Researcher: The target is a DUF2314 domain-containing protein from Hymenobacter, possibly just one domain of it: MLLLLPIGCGPTDPPLTQAPPAEAVAPAPAATPARAVRPVFDVPALARLNIDQLRTALGPVAGPDTEPTAAERKEGIVEWAKQFKHDTTTLRVSYDVNTRQVIDFFITSAHGRATNYGPWLQLAHISPQDPRWSIEPFAMPGRPGVYLGVRVAPK

The starting design is a 69-residue minibinder: MIEEKIKKYYKKYEKEFKEVGSKPGKDFPLDDFMVVRSKYVNDEEDKKVFDEIIIYLYEKNYEENYKKQ

The predicted pose of the binder on its target:
């Protein structure tokens, strides 16, 4: 008999199981290497950090590493940003100056994409179906359907 | 001239560029202009100028990459 199959492989077992899913626990294929885009920044994990922890995790800021001056804070500036770069991908992290908590991320690439902002979400390790994220694509002015990046924020 | 517009508007929005981590340099980065345009530019005339700058910088970068191939 084929009881050598996993016992939990119930009668719904197809090839495999299913392959079930096991094999069938195949990831959502379209969201994986079929496009050969690998994450550069694990944005969901970074969003759990404050900006100081995030800077430690990502290393040196790309460009000047600044904070608002006392005068700027007196004028009411409470949001600031730091920028990180890997290859051609830039991650800008906005944070609350007082709480140090992350507000949103802006992912860009110098090369752009013609009709699809999904690759920037893949570079940021974000599923487009994740309802916990607000996703705002940035379209190139004057060229409908060409996207230059994406802004993402936790809901 | 677009380069003069780039310098003029970088200075006009100097605080905002600083807030997004921009660093002045020989070439103004496309993505800095995109972020400032998205988050801080409310004046309709300035939006048009930023859009013009963004198109120019994008096409310049694309030309350079195309030529390398």
């Amino acid at each position: 008999m084929l009881l050598l199959l996993p016992i939990g492989c119930g009668p719904t077992d197809p090839p495999l199981t299913q392959a079930p899913p096991a094999e069938a626990v195949a990831p959502a294929p379209a969201a994986t290497p079929a496009r050969a885009v690998r994450p550069v920044f694990d944005v969901p994990a970074l969003a759990r950090l404050n900006i100081d922890q995030l800077r430690t995790a990502l290393g040196p800021v790309a460009g000047p590493d600044t904070e608002p001056t006392a005068a700027e804070r007196k004028e009411g500036i409470v949001e600031w940003a730091k920028q990180f770069k890997h290859d051609t991908t830039t991650l800008r992290v906005s944070y609350d100056v007082n709480t140090r908590q992350v507000i949103d991320f802006f992912i860009t690439s110098a090369h752009g994409r013609a009709t699809n902002y999904g690759p920037w979400l893949q570079l940021a390790h974000i599923s487009p179906q994740d309802p916990r994220w607000s996703i705002e694509p940035f379209a190139m002015p004057g060229r409908p359907g060409v996207y230059l990046g994406v802004r993402v924020a936790p809901k | 001239m677009i380069e003069e517009k780039i310098k003029k508007y970088y200075k006009k929005y100097e605080k905002e560029f600083k807030e997004v981590g921009s660093k002045p340099g020989k070439d103004f980065p496309l993505d800095d202009f995109m972020v400032v345009r998205s988050k801080y530019v409310n004046d309709e005339e300035d939006k048009k100028v930023f859009d013009e700058i963004i198109i120019y910088l994008y096409e310049k970068n694309y030309e350079e990459n195309y030529k390398k191939q």

Where do they meet?

Modeller: The binder's helix 1 lies against the target's E72, E75, I77 and W80. Helix 2 crosses strands bearing the target's R92, D104, F106 and F138, and helix 3 reaches its M140, P141 and L148. All structures and binding effects here are computed, with a model scoring the interface, and none is measured. Each variant is compared with the best design so far, and a replacement is carried forward only if it comes out ahead.

Researcher: In the binder's helix 3, I55 rests against the target's M140 and P141. What does I55E do?

Modeller: It is predicted to be harmless. Glutamate keeps the M140 contact but loses P141, and the binder's D31 loses a hydrogen bond to the target's T108. Position 55 apparently need not be hydrophobic.

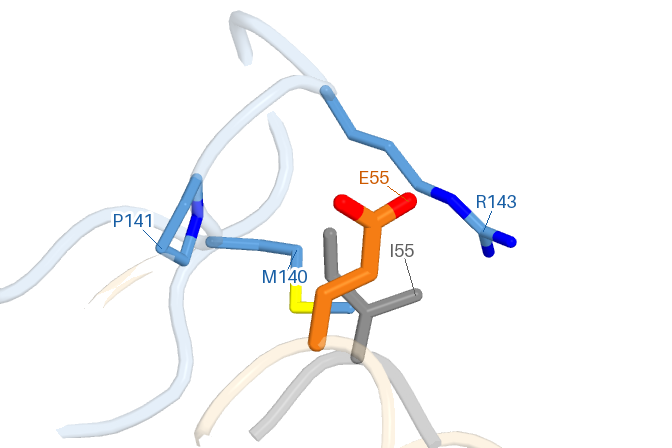
I55E beside the target's M140, P141 and R143, with the old side chain gray, the new one orange and target residues blue. Here and below, any dashes link polar atoms that lie close in one sampled model; the text follows the consensus of the predictions, so the two can differ.

Researcher: N61, in the same helix, has no steady contact with the target. How does N61Y fare?

Modeller: The two are level by the score. Tyrosine finds no lasting partner either, so its ring probably adds nothing to the interface.

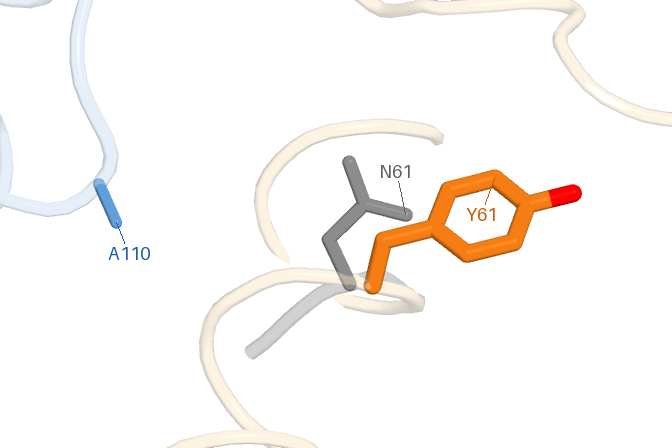
N61Y with the target's A110.

Researcher: In helix 2, the binder's D32 forms a salt bridge with the target's R92. What about D32K?

Modeller: It comes out behind in the prediction. Lysine only grazes R92. The binder's Y58 gains contact with the target's G112, but contacts with the target's W80, P64 and T108 are lost. The likely cost is the missing salt bridge, perhaps compounded by placing two positive charges together.

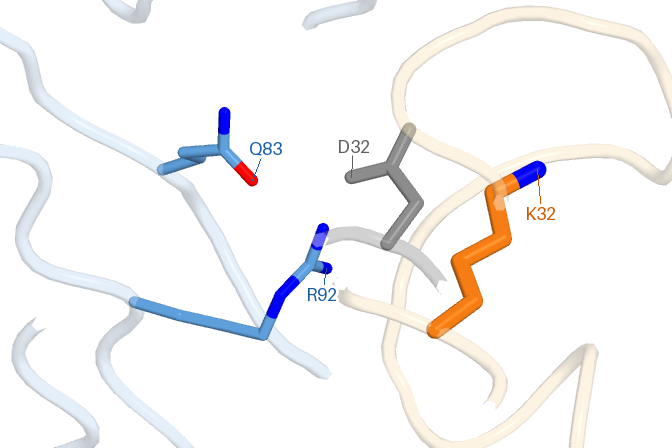
D32K with the target's Q83 and R92.

Researcher: D51, in helix 3, leans on the target's P141. What happens with D51Y?

Modeller: That variant is inferior by the score, and the model cannot place it reliably on the target. Rings often sit well against proline, but this one may be too bulky for the spot. Without a dependable structure, that is a guess.

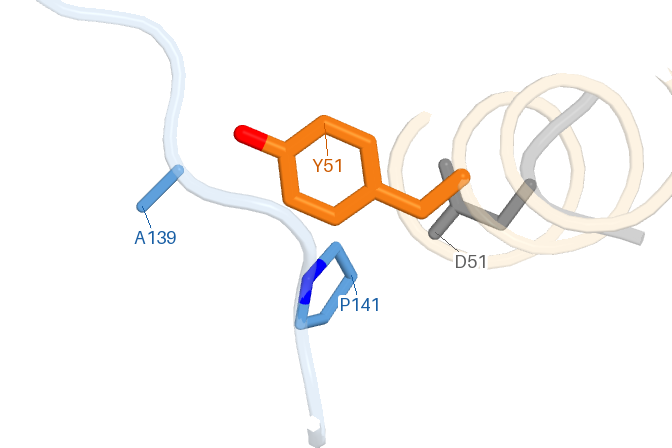
D51Y with the target's A139 and P141.

Researcher: K39, in helix 2, forms salt bridges with the target's E79 and D104 and a hydrogen bond with its S94. And K39R?

Modeller: It is predicted to be harmful, and the binder's position becomes uncertain. Arginine keeps the charge, so shape probably matters: lysine's compact tip may fit among these partners where a broad, flat guanidinium group cannot.

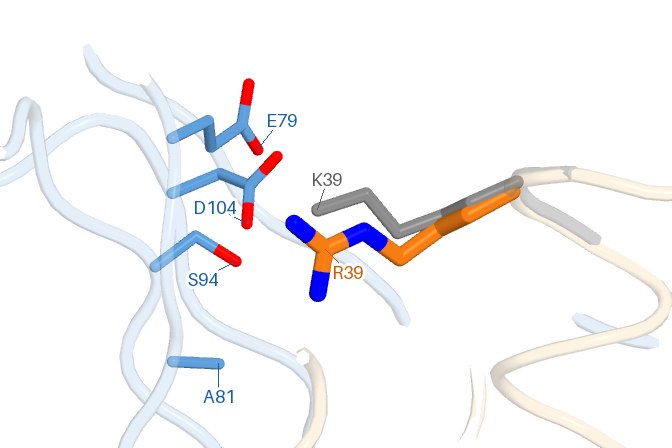
K39R laid onto the earlier design's pose, with the target's E79, A81, S94 and D104.

Researcher: E59, in helix 3, only brushes the target's R143. How does E59Y compare?

Modeller: The prediction is about even. Tyrosine settles against the target's M140, and the binder's K18 reaches the target's I77. Meanwhile the binder's E19 loses its contact with the target's W80 and its backbone hydrogen bond to A81. Gains and losses may cancel.

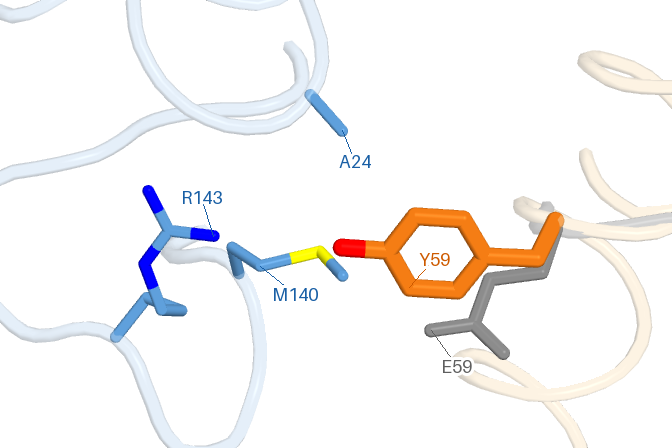
E59Y with the target's A24, M140 and R143, the old binder laid onto the new pose.

Researcher: K23, in the loop after helix 1, lies against the target's G63 and P64. What does K23D give?

Modeller: It comes out ahead in the prediction, so K23D joins the best design so far. Aspartate touches only P64. The binder's G21 gains a backbone hydrogen bond to the target's Q83, and its Y62 a hydrogen bond to the target's R113, while D31 loses its bond to the target's T108. Aspartate has no salt bridge of its own, so the benefit seems indirect. Swapping the positive charge for a negative one may help the loop settle.

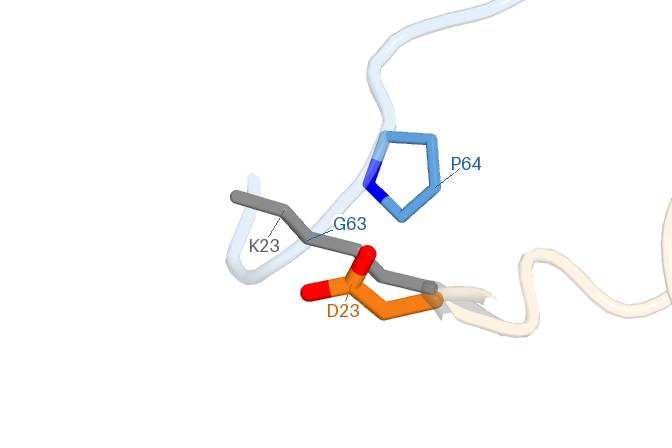
K23D with the target's G63 and P64.

Researcher: With that aspartate against the target's P64, what about D23E?

Modeller: The score hardly moves, and D23 stays. Glutamate also touches P64. The binder's R37 and I54 gain contact with the target's F138, while E59 loses a salt bridge it had formed with the target's R143. Either acid seems to serve, which suggests charge counts for more than length here.

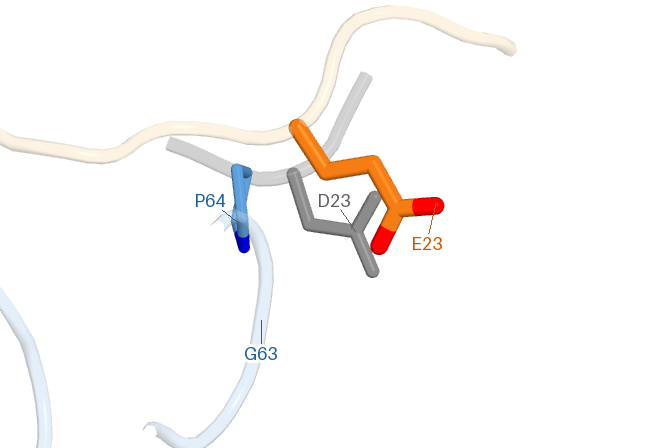
D23E with the target's G63 and P64.

Researcher: V20, in helix 1, hydrogen-bonds to the target's R92 through its backbone. Does V20I change anything?

Modeller: It is predicted to be neutral. The backbone bond survives, isoleucine adds side-chain contact with R92, and the binder's D31 regains its bond to the target's T108. The backbone may be what matters, and both residues supply it.

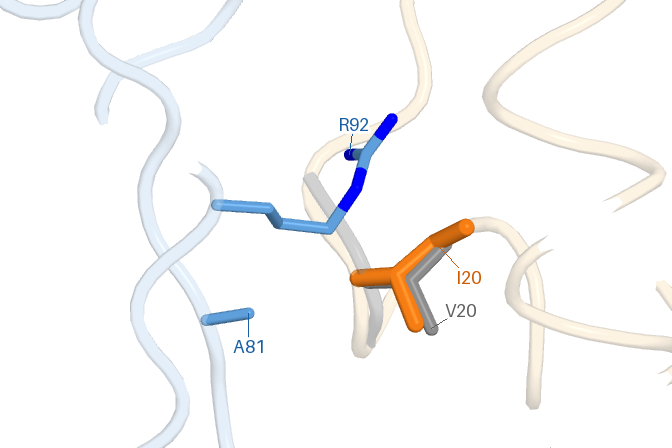
V20I with the target's A81 and R92.

Researcher: In the best design so far, D31 in helix 2 forms a salt bridge with the target's R92. What is the outcome of D31L?

Modeller: It is far inferior by the score, and no trustworthy arrangement of the complex emerges. Leucine is similar in size to aspartate but cannot pair with arginine. I infer that R92 favors an acid here as well as at the binder's position 32.

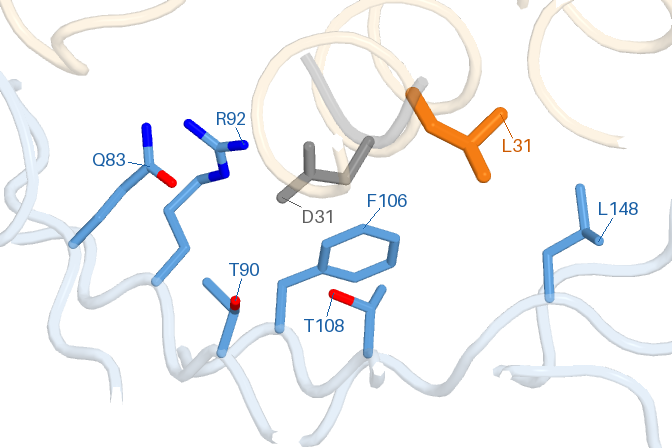
D31L laid onto the earlier design's pose, with the target's Q83, T90, R92, F106, T108 and L148.

Researcher: Back to the binder's D51, against the target's P141. How about D51E?

Modeller: It comes out neither ahead nor behind. Glutamate keeps the P141 contact, and the binder's D31 again bonds to the target's T108. Set beside tyrosine, this suggests the position accepts a slightly longer acid more readily than a large ring.

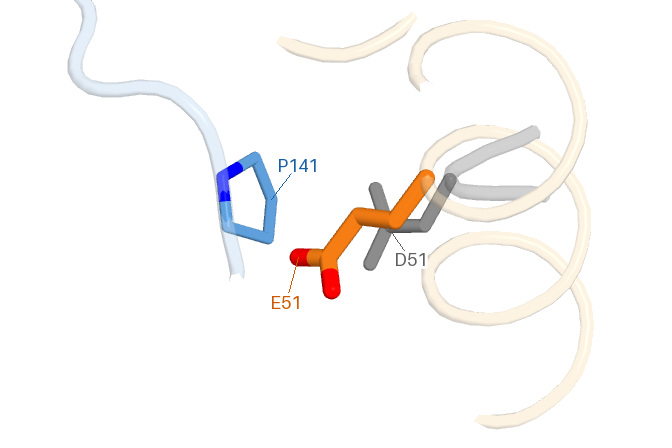
D51E with the target's P141.

Researcher: The binder's I55 still touches the target's M140 and P141. What does I55T do?

Modeller: The model predicts no real difference. Threonine, like glutamate, holds M140 and lets go of P141. That contact seems dispensable, perhaps because the binder's D51 and I54 also cover the proline.

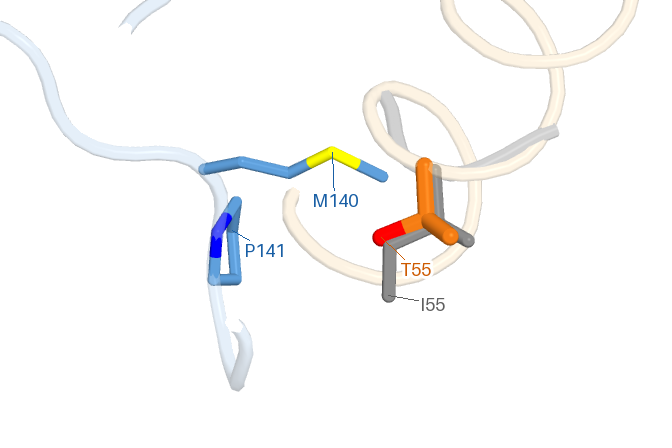
I55T with the target's M140 and P141.

Researcher: V35, in helix 2, sits against the target's R92 and F106. And V35W?

Modeller: This variant falls behind in the prediction. Tryptophan keeps both contacts and reaches the target's S94, but the hydrogen bonds from the binder's G21 and Y62 to the target's Q83 and R113 disappear. A large ring in the middle of the interface probably nudges the binder out of position.

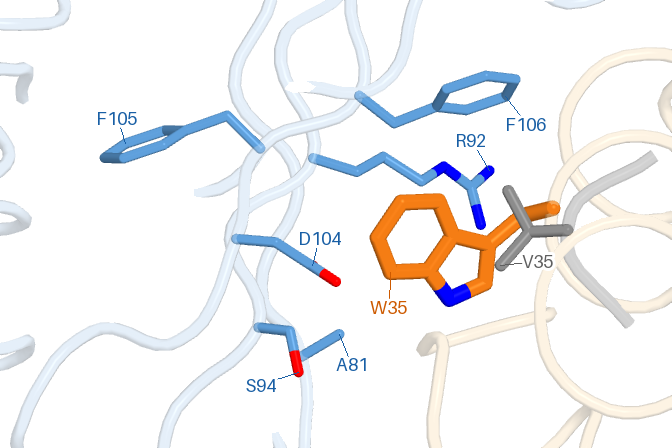
V35W with the target's A81, R92, S94, D104, F105 and F106.

Researcher: Y58, in helix 3, lies against the target's M140 and L148. How does Y58S fare?

Modeller: It is superior by the score, and the best design so far now carries K23D/Y58S. Serine makes only faint contact with the target's R113, M140 and L148. However, the binder's S38 gains a hydrogen bond to the target's R151, I54 meets the target's F138, and E59 forms a salt bridge with the target's R113, which loses its hydrogen bond to Y62. Removing the ring may let helices 2 and 3 sit more snugly.

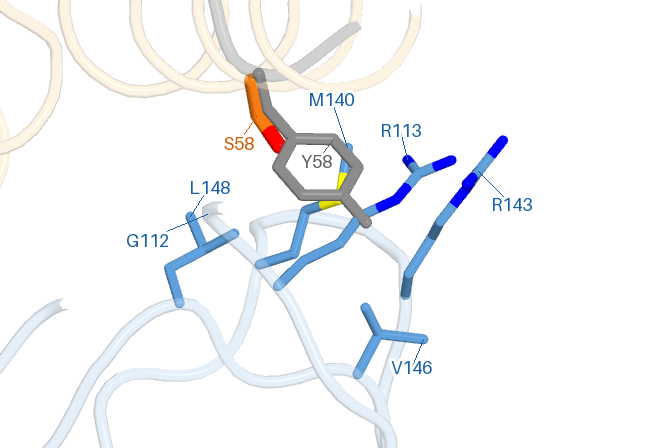
Y58S with the target's G112, R113, M140, R143, V146 and L148.

Researcher: The binder's I55 now touches just the target's P141. What about I55V?

Modeller: It is predicted to be harmless, with no gain to carry forward. Valine touches both M140 and P141, and the binder's N65 gains a hydrogen bond to the backbone of the target's H111. With acidic, polar and hydrophobic side chains all tolerated, position 55 looks permissive.

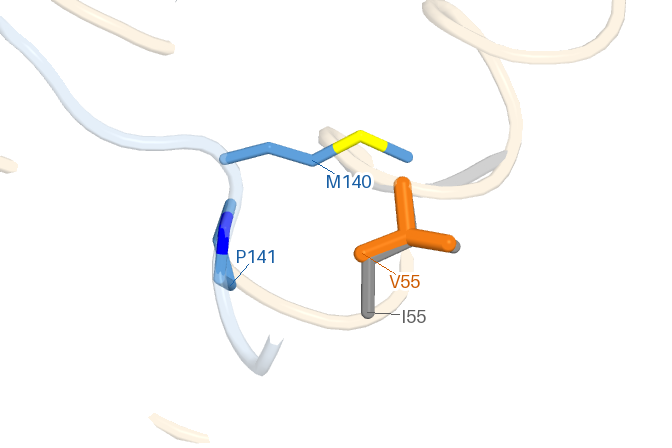
I55V with the target's M140 and P141.

Researcher: K18, in helix 1, forms a salt bridge with the target's E72 and lies along its W80. What happens with K18F?

Modeller: It comes out far behind in the prediction. Phenylalanine touches the target's W80 and T66, and the binder's V20 gains contact with the target's R92, but the salt bridge is gone. Lysine probably suits this spot because it offers both a carbon chain for the tryptophan and a charge for the glutamate.

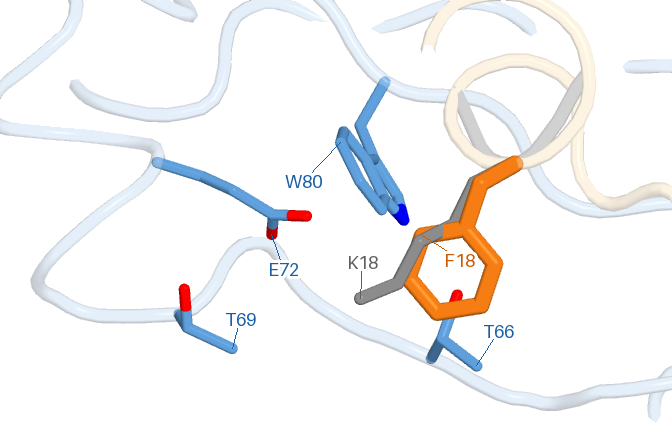
K18F with the target's T66, T69, E72 and W80.

Researcher: Next door, the binder's E19 rests on the target's I77 and W80 and makes a backbone-to-backbone hydrogen bond with its A81. What does E19D give?

Modeller: It is predicted to be very harmful. Aspartate merely skims the target's I77, E79, W80 and A81, and the binder's G21 loses its bond to the target's Q83. The charge is unchanged, so glutamate's extra methylene is probably needed to reach the hydrophobic surface and keep this stretch of backbone in place.

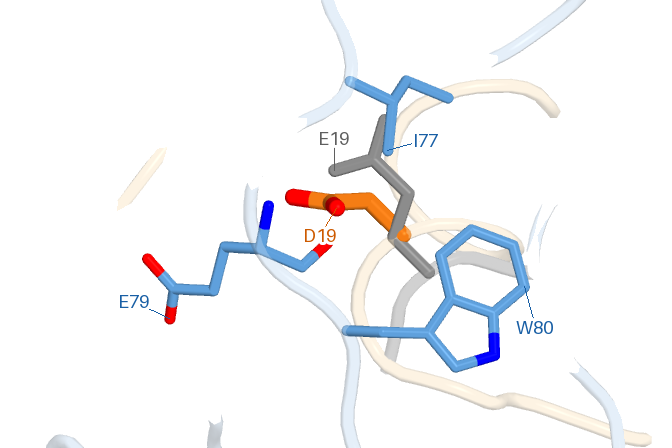
E19D with the target's I77, E79 and W80.

Researcher: S22, in the binder's loop, is in light contact with the target's P64 and Q83. How does S22A compare?

Modeller: The score is much the same. Alanine stays at the fringe of those residues and of the target's R92, so the serine hydroxyl appears to contribute little.

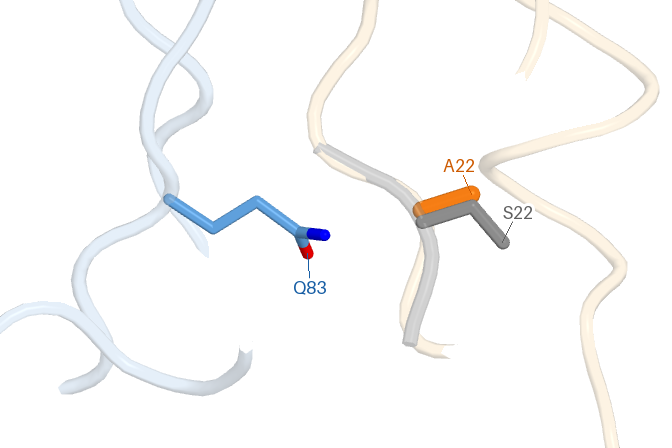
S22A with the target's Q83.

Researcher: The binder's D32 still has its salt bridge with the target's R92. What about D32Y?

Modeller: That replacement is far inferior by the score. Tyrosine lies against R92, but the salt bridge goes, as does the bond from the binder's G21 to the target's Q83. Since lysine also falls behind here, the missing negative charge is the likeliest common cause.

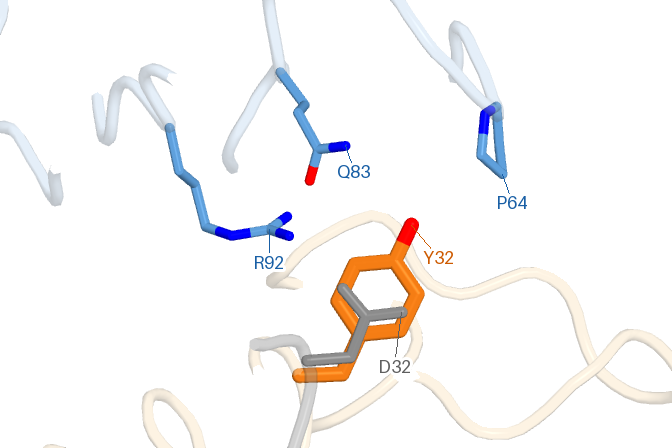
D32Y with the target's P64, Q83 and R92.

Researcher: Which design is best overall?

Modeller: K23D/Y58S, which comes out far ahead of the starting design and has a confidently predicted interface: MIEEKIKKYYKKYEKEFKEVGSDPGKDFPLDDFMVVRSKYVNDEEDKKVFDEIIIYLSEKNYEENYKKQ

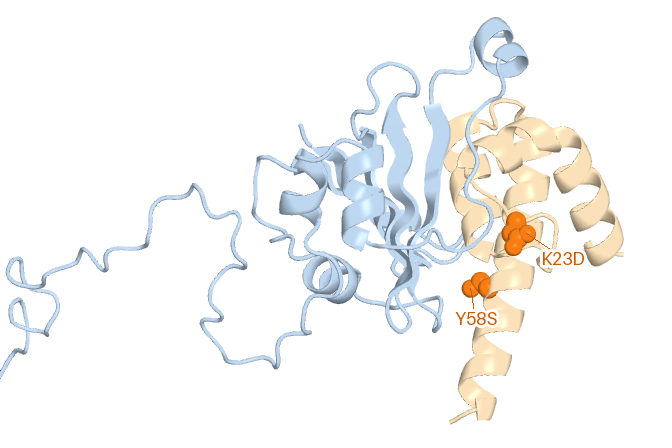
The whole final complex, with the target pale blue, the binder pale orange and the side chains that differ from the start as orange spheres.

Researcher: So what does this target want from a binder?

Modeller: The predictions favor well-fitted charge pairs. That means acids at the binder's 31 and 32 for the target's R92, lysine at 39 for the target's E79, D104 and S94, and lysine at 18 for its E72 and W80. They also favor glutamate at the binder's 19, long enough to lie on the target's I77 and W80, with backbone hydrogen bonds from 19 to 21 reaching the target's A81, R92 and Q83.

A compact hydrophobic residue suits the binder's 35, against the target's F106. The binder's M34 and I54 cover the target's F138, and its K15 pairs with the target's E75, though no variant tests those positions. Either acid at the binder's 23 and a small serine at 58 are favored, probably through contacts that form elsewhere. Its positions 20, 22, 55, 59 and 61 tolerate the replacements tried.

The predictions argue against removing the charge at 18, 31 or 32, and against large rings at 35, 51 or 58. They also warn against assuming that the same charge is enough, since both arginine at 39 and aspartate at 19 are predicted to be harmful.